# Nanobody Variants Against a Vibrio Phosphatase-Like Domain

The target is the Beta-lactamase hydrolase-like protein phosphatase-like domain-containing protein from Vibrio; the sequence shown may be only one domain of it.

Target sequence: MNITKIAENYSVSPQIAVQDIATIKEMGFDGIVCNRPNGEEQGQPLFDELMLEAANQGIDIVAIPMNGPEVTMPMVEQFNQFMQQHQRVLAFCRTGNRSSIIWKAALAVN

Starting nanobody sequence: QVQLQESGGGLVQAGGSLRLSCTYSGQISSIRAIGWFRQAPGKERETVATIIFSLGKTQYADAVKGRFTISRDNAKDTVYLEMNSLKPEDTAVYYCASVTTSLIGLRWSNWGQGTQVTVSS

Here is the predicted structure of the unmutated complex.
Amino acid sequence: MNITKIAENYSVSPQIAVQDIATIKEMGFDGIVCNRPNGEEQGQPLFDELMLEAANQGIDIVAIPMNGPEVTMPMVEQFNQFMQQHQRVLAFCRTGNRSSIIWKAALAVN
Amino acid sequence: QVQLQESGGGLVQAGGSLRLSCTYSGQISSIRAIGWFRQAPGKERETVATIIFSLGKTQYADAVKGRFTISRDNAKDTVYLEMNSLKPEDTAVYYCASVTTSLIGLRWSNWGQGTQVTVSS
């Protein structure tokens, strides 16, 4: 996995696989944000497949899908609620860029 | 809220069969998955079988593959666990649980009360 640290409590990555979730937990993350909508790429894991493995591993996951760089207020509200409940969060999309954008947007609102 | 209730447990001889039922109620549109779990005395609770509602996709623990089948009956708001070729090692309390939509995360929750399965040799 190619993880980029943004802050002490927030990191981003490209698309993760179902089998990566156990490793993410072992690395000390307690929450995952999926910013990638289903169906962007052939062979992309469905959110519900990732969700099931996250539940089995005891790590929280949420979907806040972003179709592009635009961040809406409902996205920021959901993101902030999730961030408040967790100590170390990994967010992902195709490359990690949308996940970086939402973090910056949420920081500006706070 | 989602409520889950297990039924169908009992005493059965090795090689026998049982069918467990997990009936769900409440905000059932929020359910994304249901799973069966079991806990034997002195052991940690373990996953037995799961079904993802949107996909109908099922997963099984290695110890039960080929012997157990999880299925959903939408008309009865029930998820079944059909257990065949039962072994004494299958003796446990069986629980069902759900993964529901949540703003704060997704985890196995809404645990039922459990139903005892005892397999005699």

Every structure and every outcome below was computed, not measured at the bench, so whether any of these designs really binds is unknown.

## 1. R32G

The first variant replaced Arg32 of the binder, in CDR1 (residues are counted sequentially along each chain), with glycine. The calculation disfavored it, and the starting nanobody remained the working design. Arg32 had formed a salt bridge with the target's Asp48 and rested against the target's Met51, both on a helix. Glycine has no side chain to do either job. The variant was not placed with confidence, so its own contacts cannot be read; the loss of a positive charge facing Asp48 is the likely reason for the result.

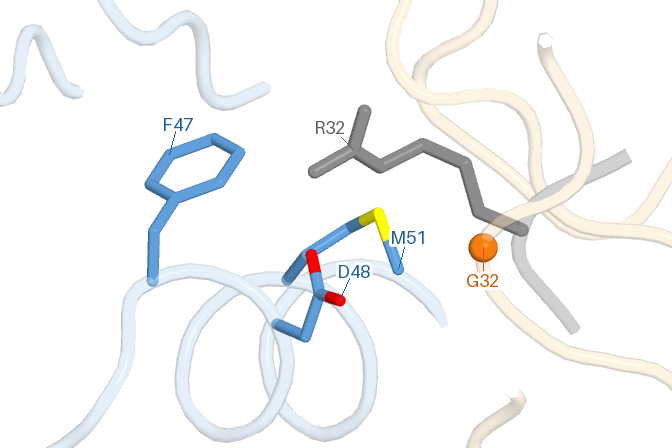
Close-up of R32G, with the old side chain in gray, the new one in orange and the target's Phe47, Asp48 and Met51 in blue. These views use one predicted model apiece and draw its polar contacts as dashes; the discussion ignores those that don't recur across predictions.

## 2. L106F

In CDR3, Leu106 of the binder became phenylalanine. This change was favored by the calculation, and the variant became the working design. Leu106 had sat against the target's Phe47 and Met51. Phe106 kept both neighbors and also reached Ile61, on a strand of the target. Elsewhere, the binder's Lys57 and Trp108 gained contact with the target's Glu49 and Asn56, while Thr50 lost its contact with Leu52. A larger, aromatic side chain probably suited this nonpolar patch by covering more of it.

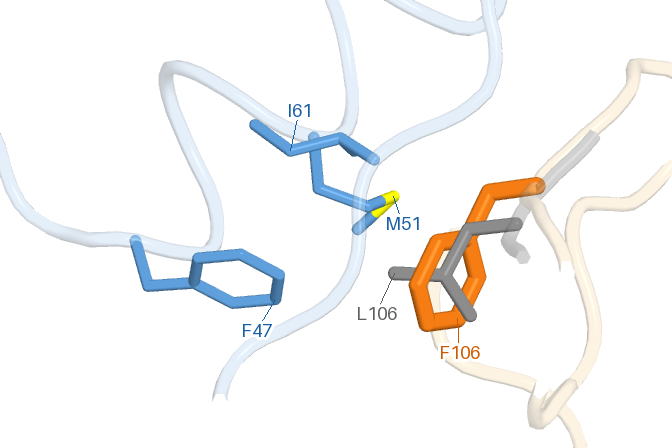
Close-up of L106F beside the target's Phe47, Met51 and Ile61.

## 3. R107L

Next, the neighboring Arg107 of the binder's CDR3 was exchanged for leucine. The variant was strongly disfavored, and the working design stayed as it was. Arg107 had made a salt bridge with the target's Asp60, and its side chain had also hydrogen-bonded to the backbone of the target's Gly58 while lying against that residue. Leucine is uncharged and cannot form the salt bridge or the hydrogen bond, which plausibly accounts for the large drop. No trustworthy placement emerged for the variant, so nothing can be said of what Leu107 touched instead.

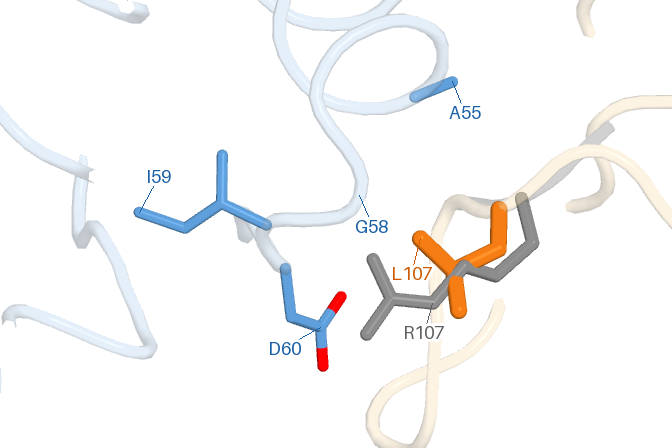
Close-up of R107L near the target's Ala55, Gly58, Ile59 and Asp60.

## 4. T50V

Thr50, in the binder's CDR2, was changed to valine. The calculation disfavored the change, so it was not carried forward. In the working design Thr50 made only marginal contact with the target's Leu52; Val50 settled against that leucine more fully, and the binder's Gln59 joined it there. In exchange, Ile52 and Lys57 of the binder lost contact with the target's Glu49, and Trp108 lost its packing against Asn56. The local gain was what one would expect of a nonpolar side chain beside leucine, and the contacts do not clearly explain why the variant fell behind.

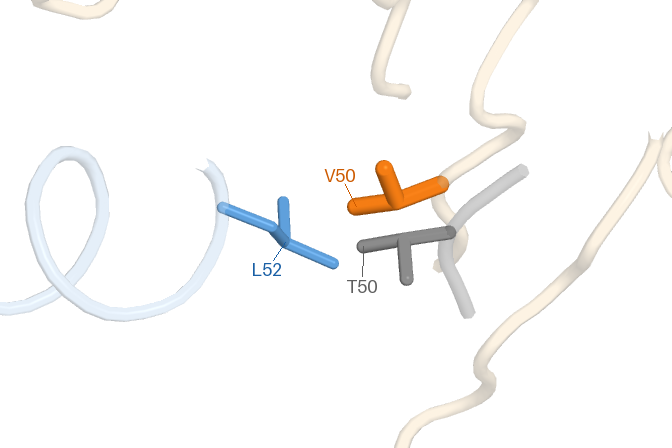
Close-up of T50V facing the target's Leu52.

## 5. I104R

Here Ile104, in the binder's CDR3, became arginine. The calculation neither favored nor disfavored the variant, and the working design was kept. Ile104 had only grazed the target's Asp60, Phe82, Gln85 and His86. Arg104 formed a salt bridge with Asp60 and both hydrogen-bonded to and lay against Gln85. Three contacts elsewhere disappeared, the same ones lost with T50V. Asp60 was already paired with the binder's Arg107, so a second positive charge there may have added little.

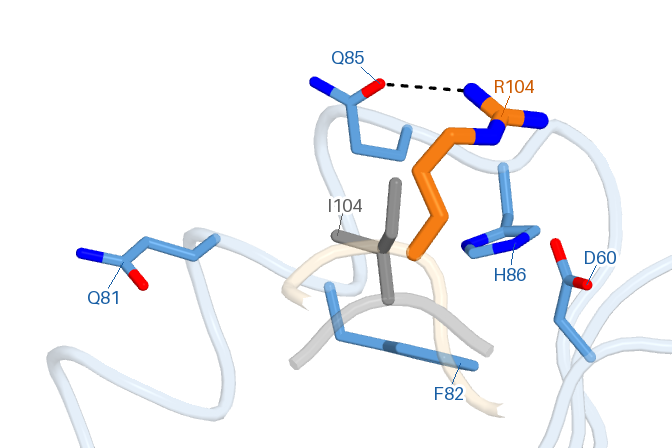
Close-up of I104R among the target's Asp60, Gln81, Phe82, Gln85 and His86.

## 6. F106W

The phenylalanine introduced at position 106 of the binder was now replaced by tryptophan. It was a change the calculation disfavored by a wide margin, and Phe106 stayed. On paper the contacts had grown: Trp106 still met the target's Phe47, Met51 and Ile61, added Val62, and shared a backbone-to-backbone hydrogen bond with Ile61. Thr50 also regained Leu52, while Lys57 and Trp108 each lost a packing contact, with Glu49 and Asn56 respectively. These contacts do not explain so large a fall. Tryptophan's greater bulk may have been too much for the site, though that is only an inference.

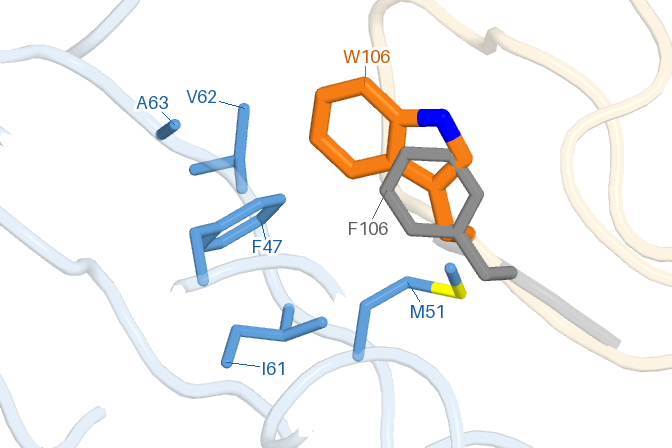
Close-up of F106W with the target's Phe47, Met51, Ile61, Val62 and Ala63.

## 7. I52V

Ile52, in the binder's CDR2, was shortened to valine. The variant was disfavored, leaving the working design unchanged. Ile52 had lain across three residues of one target helix: Asp48, Glu49 and Leu52. Val52 kept only Asp48, although the binder's Thr50 moved into contact with Leu52. Valine is nonpolar like isoleucine but smaller, so reduced reach is a reasonable explanation for the weaker result.

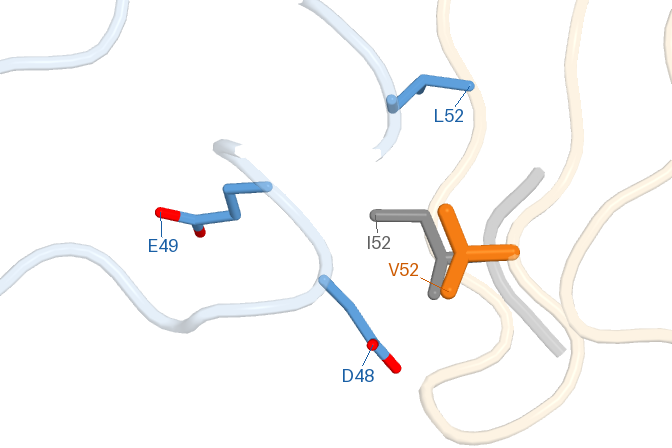
Close-up of I52V beside the target's Asp48, Glu49 and Leu52.

## 8. W108D

At the end of the binder's CDR3 contact region, Trp108 was replaced by aspartate. The calculation disfavored this variant heavily, and Trp108 was retained. The tryptophan had covered the target's Leu52, Ala55 and Asn56 and had hydrogen-bonded to Asn56. Aspartate is small and negatively charged, so it offers no comparable nonpolar surface for Leu52 and Ala55; that loss probably mattered. The variant's position on the target was too uncertain for any new contacts to be described.

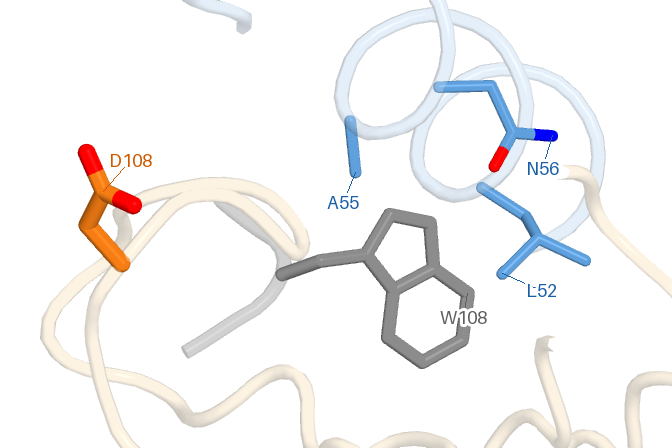
Close-up of W108D near the target's Leu52, Ala55 and Asn56, with the variant laid onto the earlier design's pose.

## 9. T50P

Position 50 of the binder came up again, this time with threonine changed to proline. Strongly disfavored, the variant left the working design in place. Like Val50 before it, Pro50 made fuller contact with the target's Leu52 than threonine had. Lys57 and Trp108 of the binder again lost packing against Glu49 and Asn56. Contact with Leu52 was therefore not enough to help at this position. Proline also restricts the backbone, which may be why it fared worse than valine.

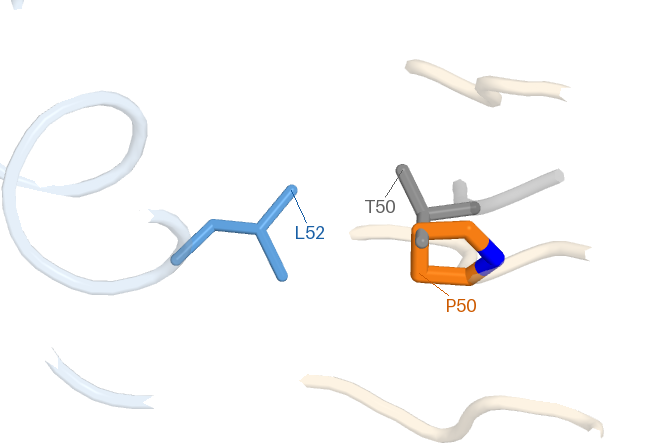
Close-up of T50P facing the target's Leu52.

## 10. I52T

Ile52 of the binder was changed to threonine. The calculation disfavored the variant, and isoleucine was kept. Thr52 held on to the target's Leu52 but gave up Asp48 and Glu49, whereas Val52 had kept Asp48 and given up the other two. The binder's Ile104 gained contact with the target's Gln81, and Trp108 lost its packing on Asn56. Threonine is smaller and more polar than isoleucine, so it probably covered this stretch of helix less well.

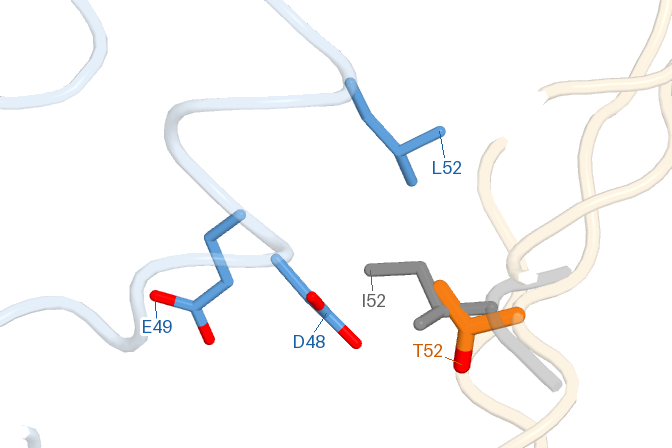
Close-up of I52T beside the target's Asp48, Glu49 and Leu52.

## 11. I52H

A third replacement at position 52 of the binder put histidine in place of isoleucine. This one was disfavored by a large margin, and the working design did not change. His52 hydrogen-bonded to the target's Asp48 and stayed against Asp48 and Leu52, but left Glu49. Other parts of the binder gained contacts: Gln59 hydrogen-bonded to Asn56, Ile104 met Gln81, and the backbone of Phe106 hydrogen-bonded to that of Ile61. Meanwhile, Ser54 lost its hydrogen bond to Asp48. The new polar contact may thus have replaced an existing one rather than added to it, but the contacts do not account for the size of the drop.

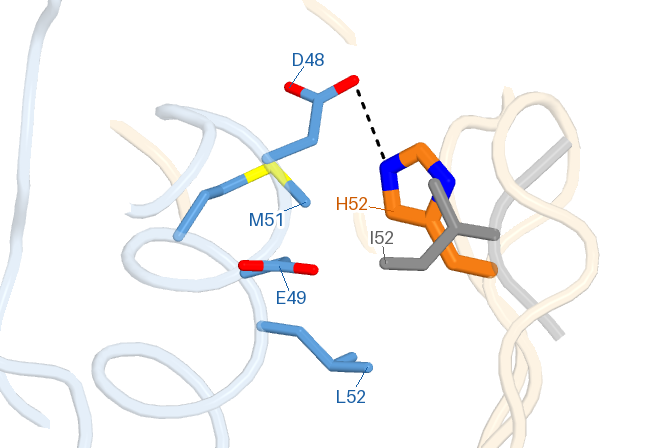
Close-up of I52H with the target's Asp48, Glu49, Met51 and Leu52.

## 12. I104L

Ile104 of the binder gave way to leucine, a side chain of the same size and similar character. The calculation saw no real difference, so isoleucine remained in the working design. Leu104 rested against the target's Gln85, where Ile104 had made only passing contact with Asp60, Phe82, Gln85 and His86. Swapping one medium-sized nonpolar side chain for another evidently changed little here.

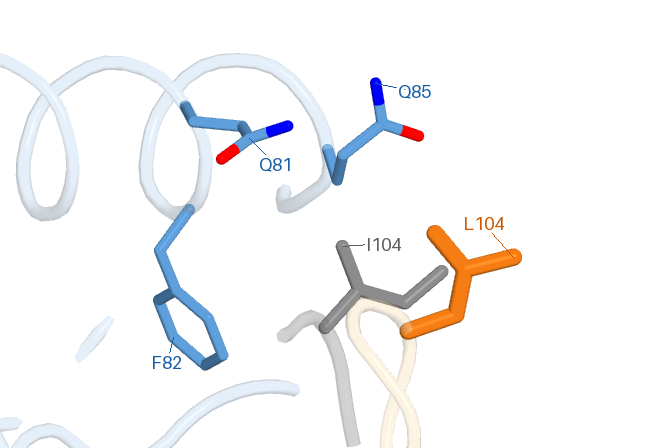
Close-up of I104L near the target's Gln81, Phe82 and Gln85.

## 13. R32Y

The binder's Arg32 was changed to tyrosine. The variant was disfavored by far, and arginine stayed. In the working design, Arg32 still formed its salt bridge with the target's Asp48. Tyrosine is large and can hydrogen-bond, but it carries no positive charge to pair with an aspartate, which is the probable reason for the result. As with glycine at this position, the modelled placement was not reliable enough to read the new contacts.

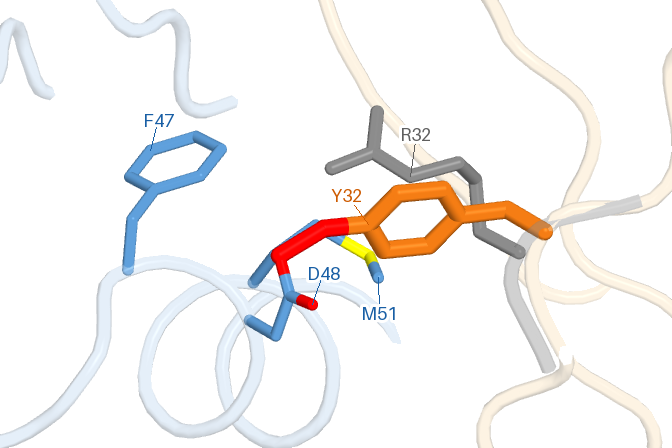
Close-up of R32Y beside the target's Phe47, Asp48 and Met51.

## 14. L103Y

Leu103, in the binder's CDR3, became tyrosine. It was neither favored nor disfavored, and the working design kept its leucine. Leu103 had lain at the margin of the interface, only just reaching the target's Val62, Gln81 and Phe82. Tyr103 instead lay against Gln78. One modest contact had replaced a few faint ones, which fits a position with little influence on the outcome.

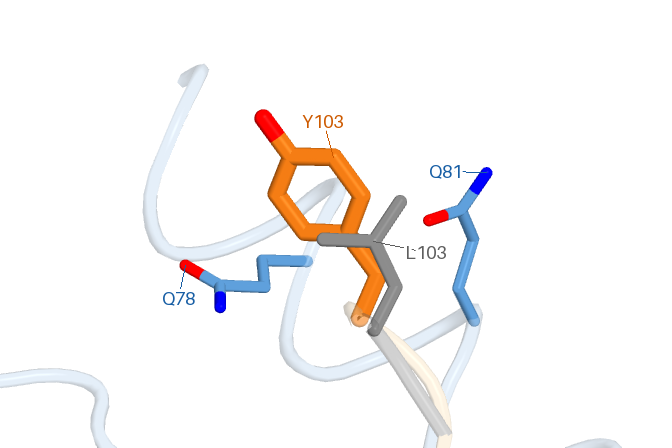
Close-up of L103Y near the target's Gln78 and Gln81.

## 15. R32G

The glycine change at position 32 of the binder was repeated, now in a working design that carried Phe106. This time the calculation disfavored it strongly, a larger penalty than the same change had drawn in the starting nanobody. The salt bridge to the target's Asp48 was again what glycine could not supply, and again the variant had no dependable placement. Why the penalty grew cannot be read from the contacts.

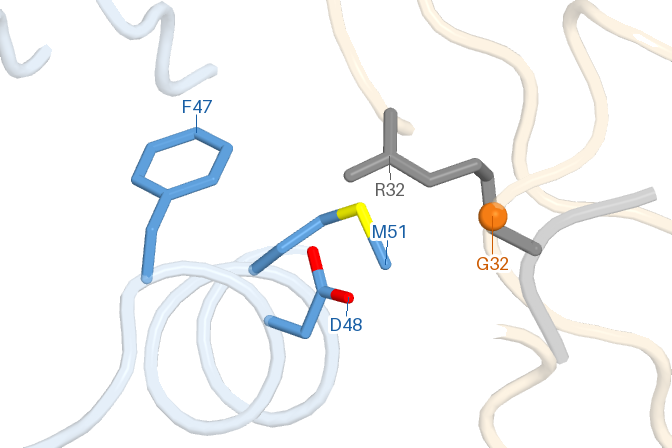
Close-up of R32G, in the design carrying Phe106, beside the target's Phe47, Asp48 and Met51.

## 16. I104F

Phenylalanine now replaced Ile104 of the binder. The calculation favored this variant by a wide margin, and it became the working design. Where isoleucine had skimmed the target's Asp60, Phe82, Gln85 and His86, Phe104 lay firmly against all four, and its backbone hydrogen-bonded to the backbone of Ile61. Arginine and leucine had each engaged only part of this group. The larger aromatic ring probably filled the space between the strand and the helix better than they did.

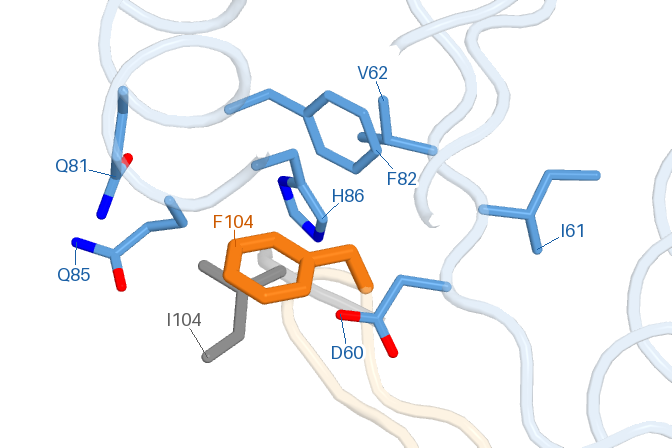
Close-up of I104F among the target's Asp60, Ile61, Val62, Gln81, Phe82, Gln85 and His86.

## 17. G105A

Between the two phenylalanines of the binder's CDR3, Gly105 was changed to alanine. The calculation favored the change, and Ala105 was carried forward. The contacts give no explanation: both residues came only faintly near the target's Asp60, and nothing else shifted. Alanine leaves a backbone less flexible than glycine does, so a steadier loop is one possible reason.

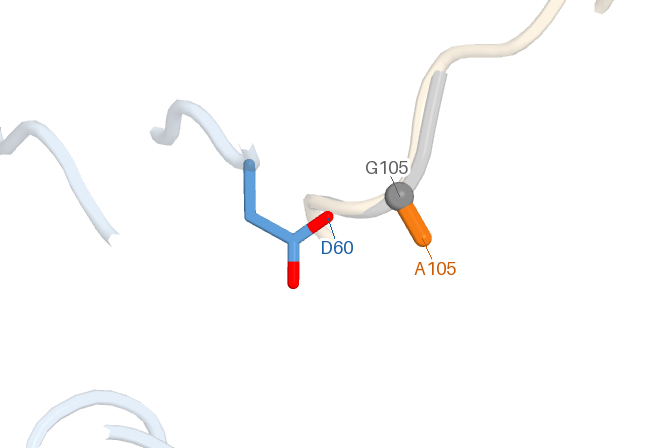
Close-up of G105A near the target's Asp60.

## 18. A105S

Ala105 of the binder was then changed to serine. The result was level with the working design, which kept its alanine. Ser105 hydrogen-bonded to the target's Asp60, a contact alanine could not make. Asp60 was already in a salt bridge with the binder's Arg107, so the extra polar contact may have been largely redundant, as it seemed to be with Arg104.

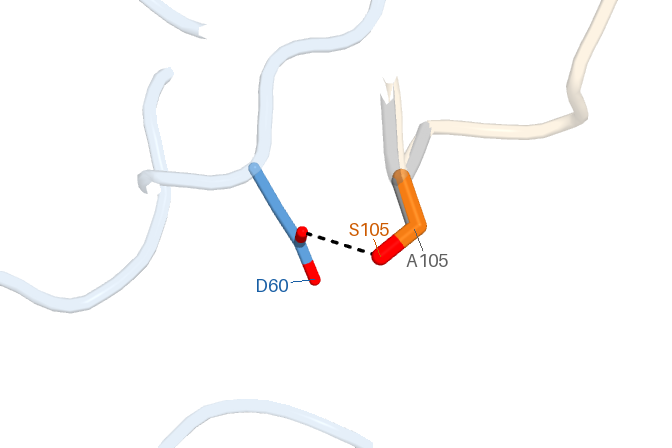
Close-up of A105S near the target's Asp60.

## 19. F104L

Finally, Phe104 of the binder was changed to leucine. The calculation disfavored the variant strongly, and Phe104 stayed. Leu104 touched the target's Gln81 and Phe82, but contact with Asp60, Gln85 and His86 was gone, as was the backbone hydrogen bond to Ile61. The binder's Arg32 also lost its contact with Met51. Leucine is smaller and lacks an aromatic ring, so it probably could not cover the same surface.

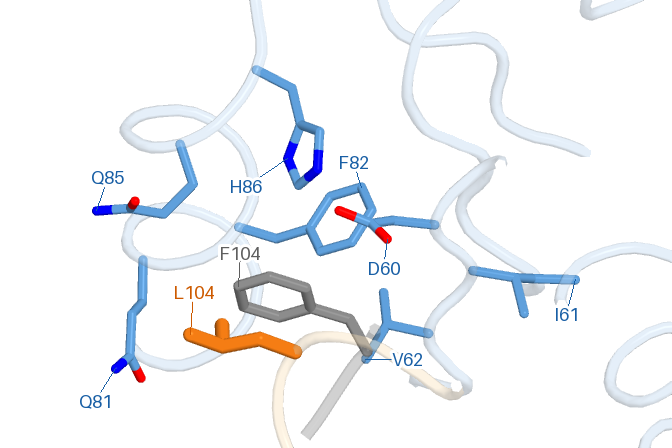
Close-up of F104L among the target's Asp60, Ile61, Val62, Gln81, Phe82, Gln85 and His86.

## The final design

The overall best was the design from the seventeenth trial. It differed from the starting nanobody by I104F, G105A and L106F, and the calculation favored it over that start by a wide margin.

Final nanobody sequence: QVQLQESGGGLVQAGGSLRLSCTYSGQISSIRAIGWFRQAPGKERETVATIIFSLGKTQYADAVKGRFTISRDNAKDTVYLEMNSLKPEDTAVYYCASVTTSLFAFRWSNWGQGTQVTVSS

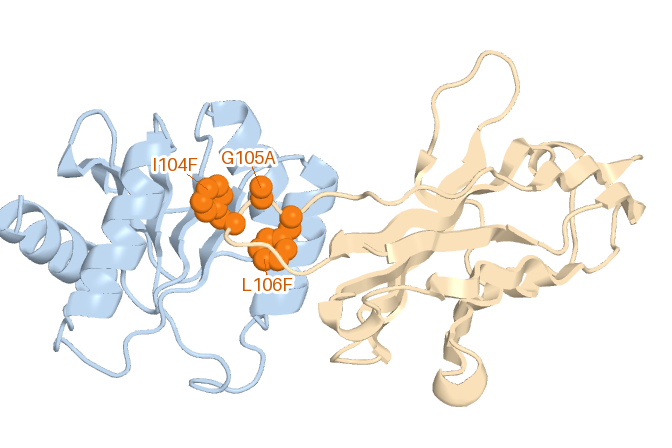
The whole final complex, with the target in pale blue, the binder in pale orange and the side chains that differ from the start shown as orange spheres.

## What this target wants from a binder

The predictions favor a binder that combines well-placed positive charges with broad nonpolar and aromatic cover. Arginine at binder position 32 should face the target's Asp48, and arginine at 107 should face Asp60 and Gly58. Glycine and tyrosine both failed to replace the first in the calculations, and leucine failed to replace the second.

Position 104 favors phenylalanine, which spans Asp60, Phe82, Gln85 and His86; isoleucine, leucine and arginine all did less. Position 106 also favors phenylalanine: leucine was weaker and tryptophan much weaker, so more bulk is not always better. Alanine suits position 105, with serine about equal. Tryptophan is the predicted choice at 108, over Leu52, Ala55 and Asn56, though only aspartate was tried against it.

In CDR2, isoleucine at 52 is worth keeping, since valine, threonine and histidine were all disfavored. So is threonine at 50, where valine and proline gained contact with Leu52 yet still lost ground. Position 103 appears tolerant, on the evidence of one change. Ser54, Leu55, Lys57 and Val99 also touch the target in the final model, but none was varied, so their importance remains untested.

What to avoid, on these predictions, is removing the charges opposite Asp48 and Asp60, putting a negative charge in place of Trp108, or trimming the side chains at 52 and 104. Nor should a new contact be taken as an improvement in itself: extra polar contacts with Asp60 brought no gain, and several variants with added contacts were disfavored.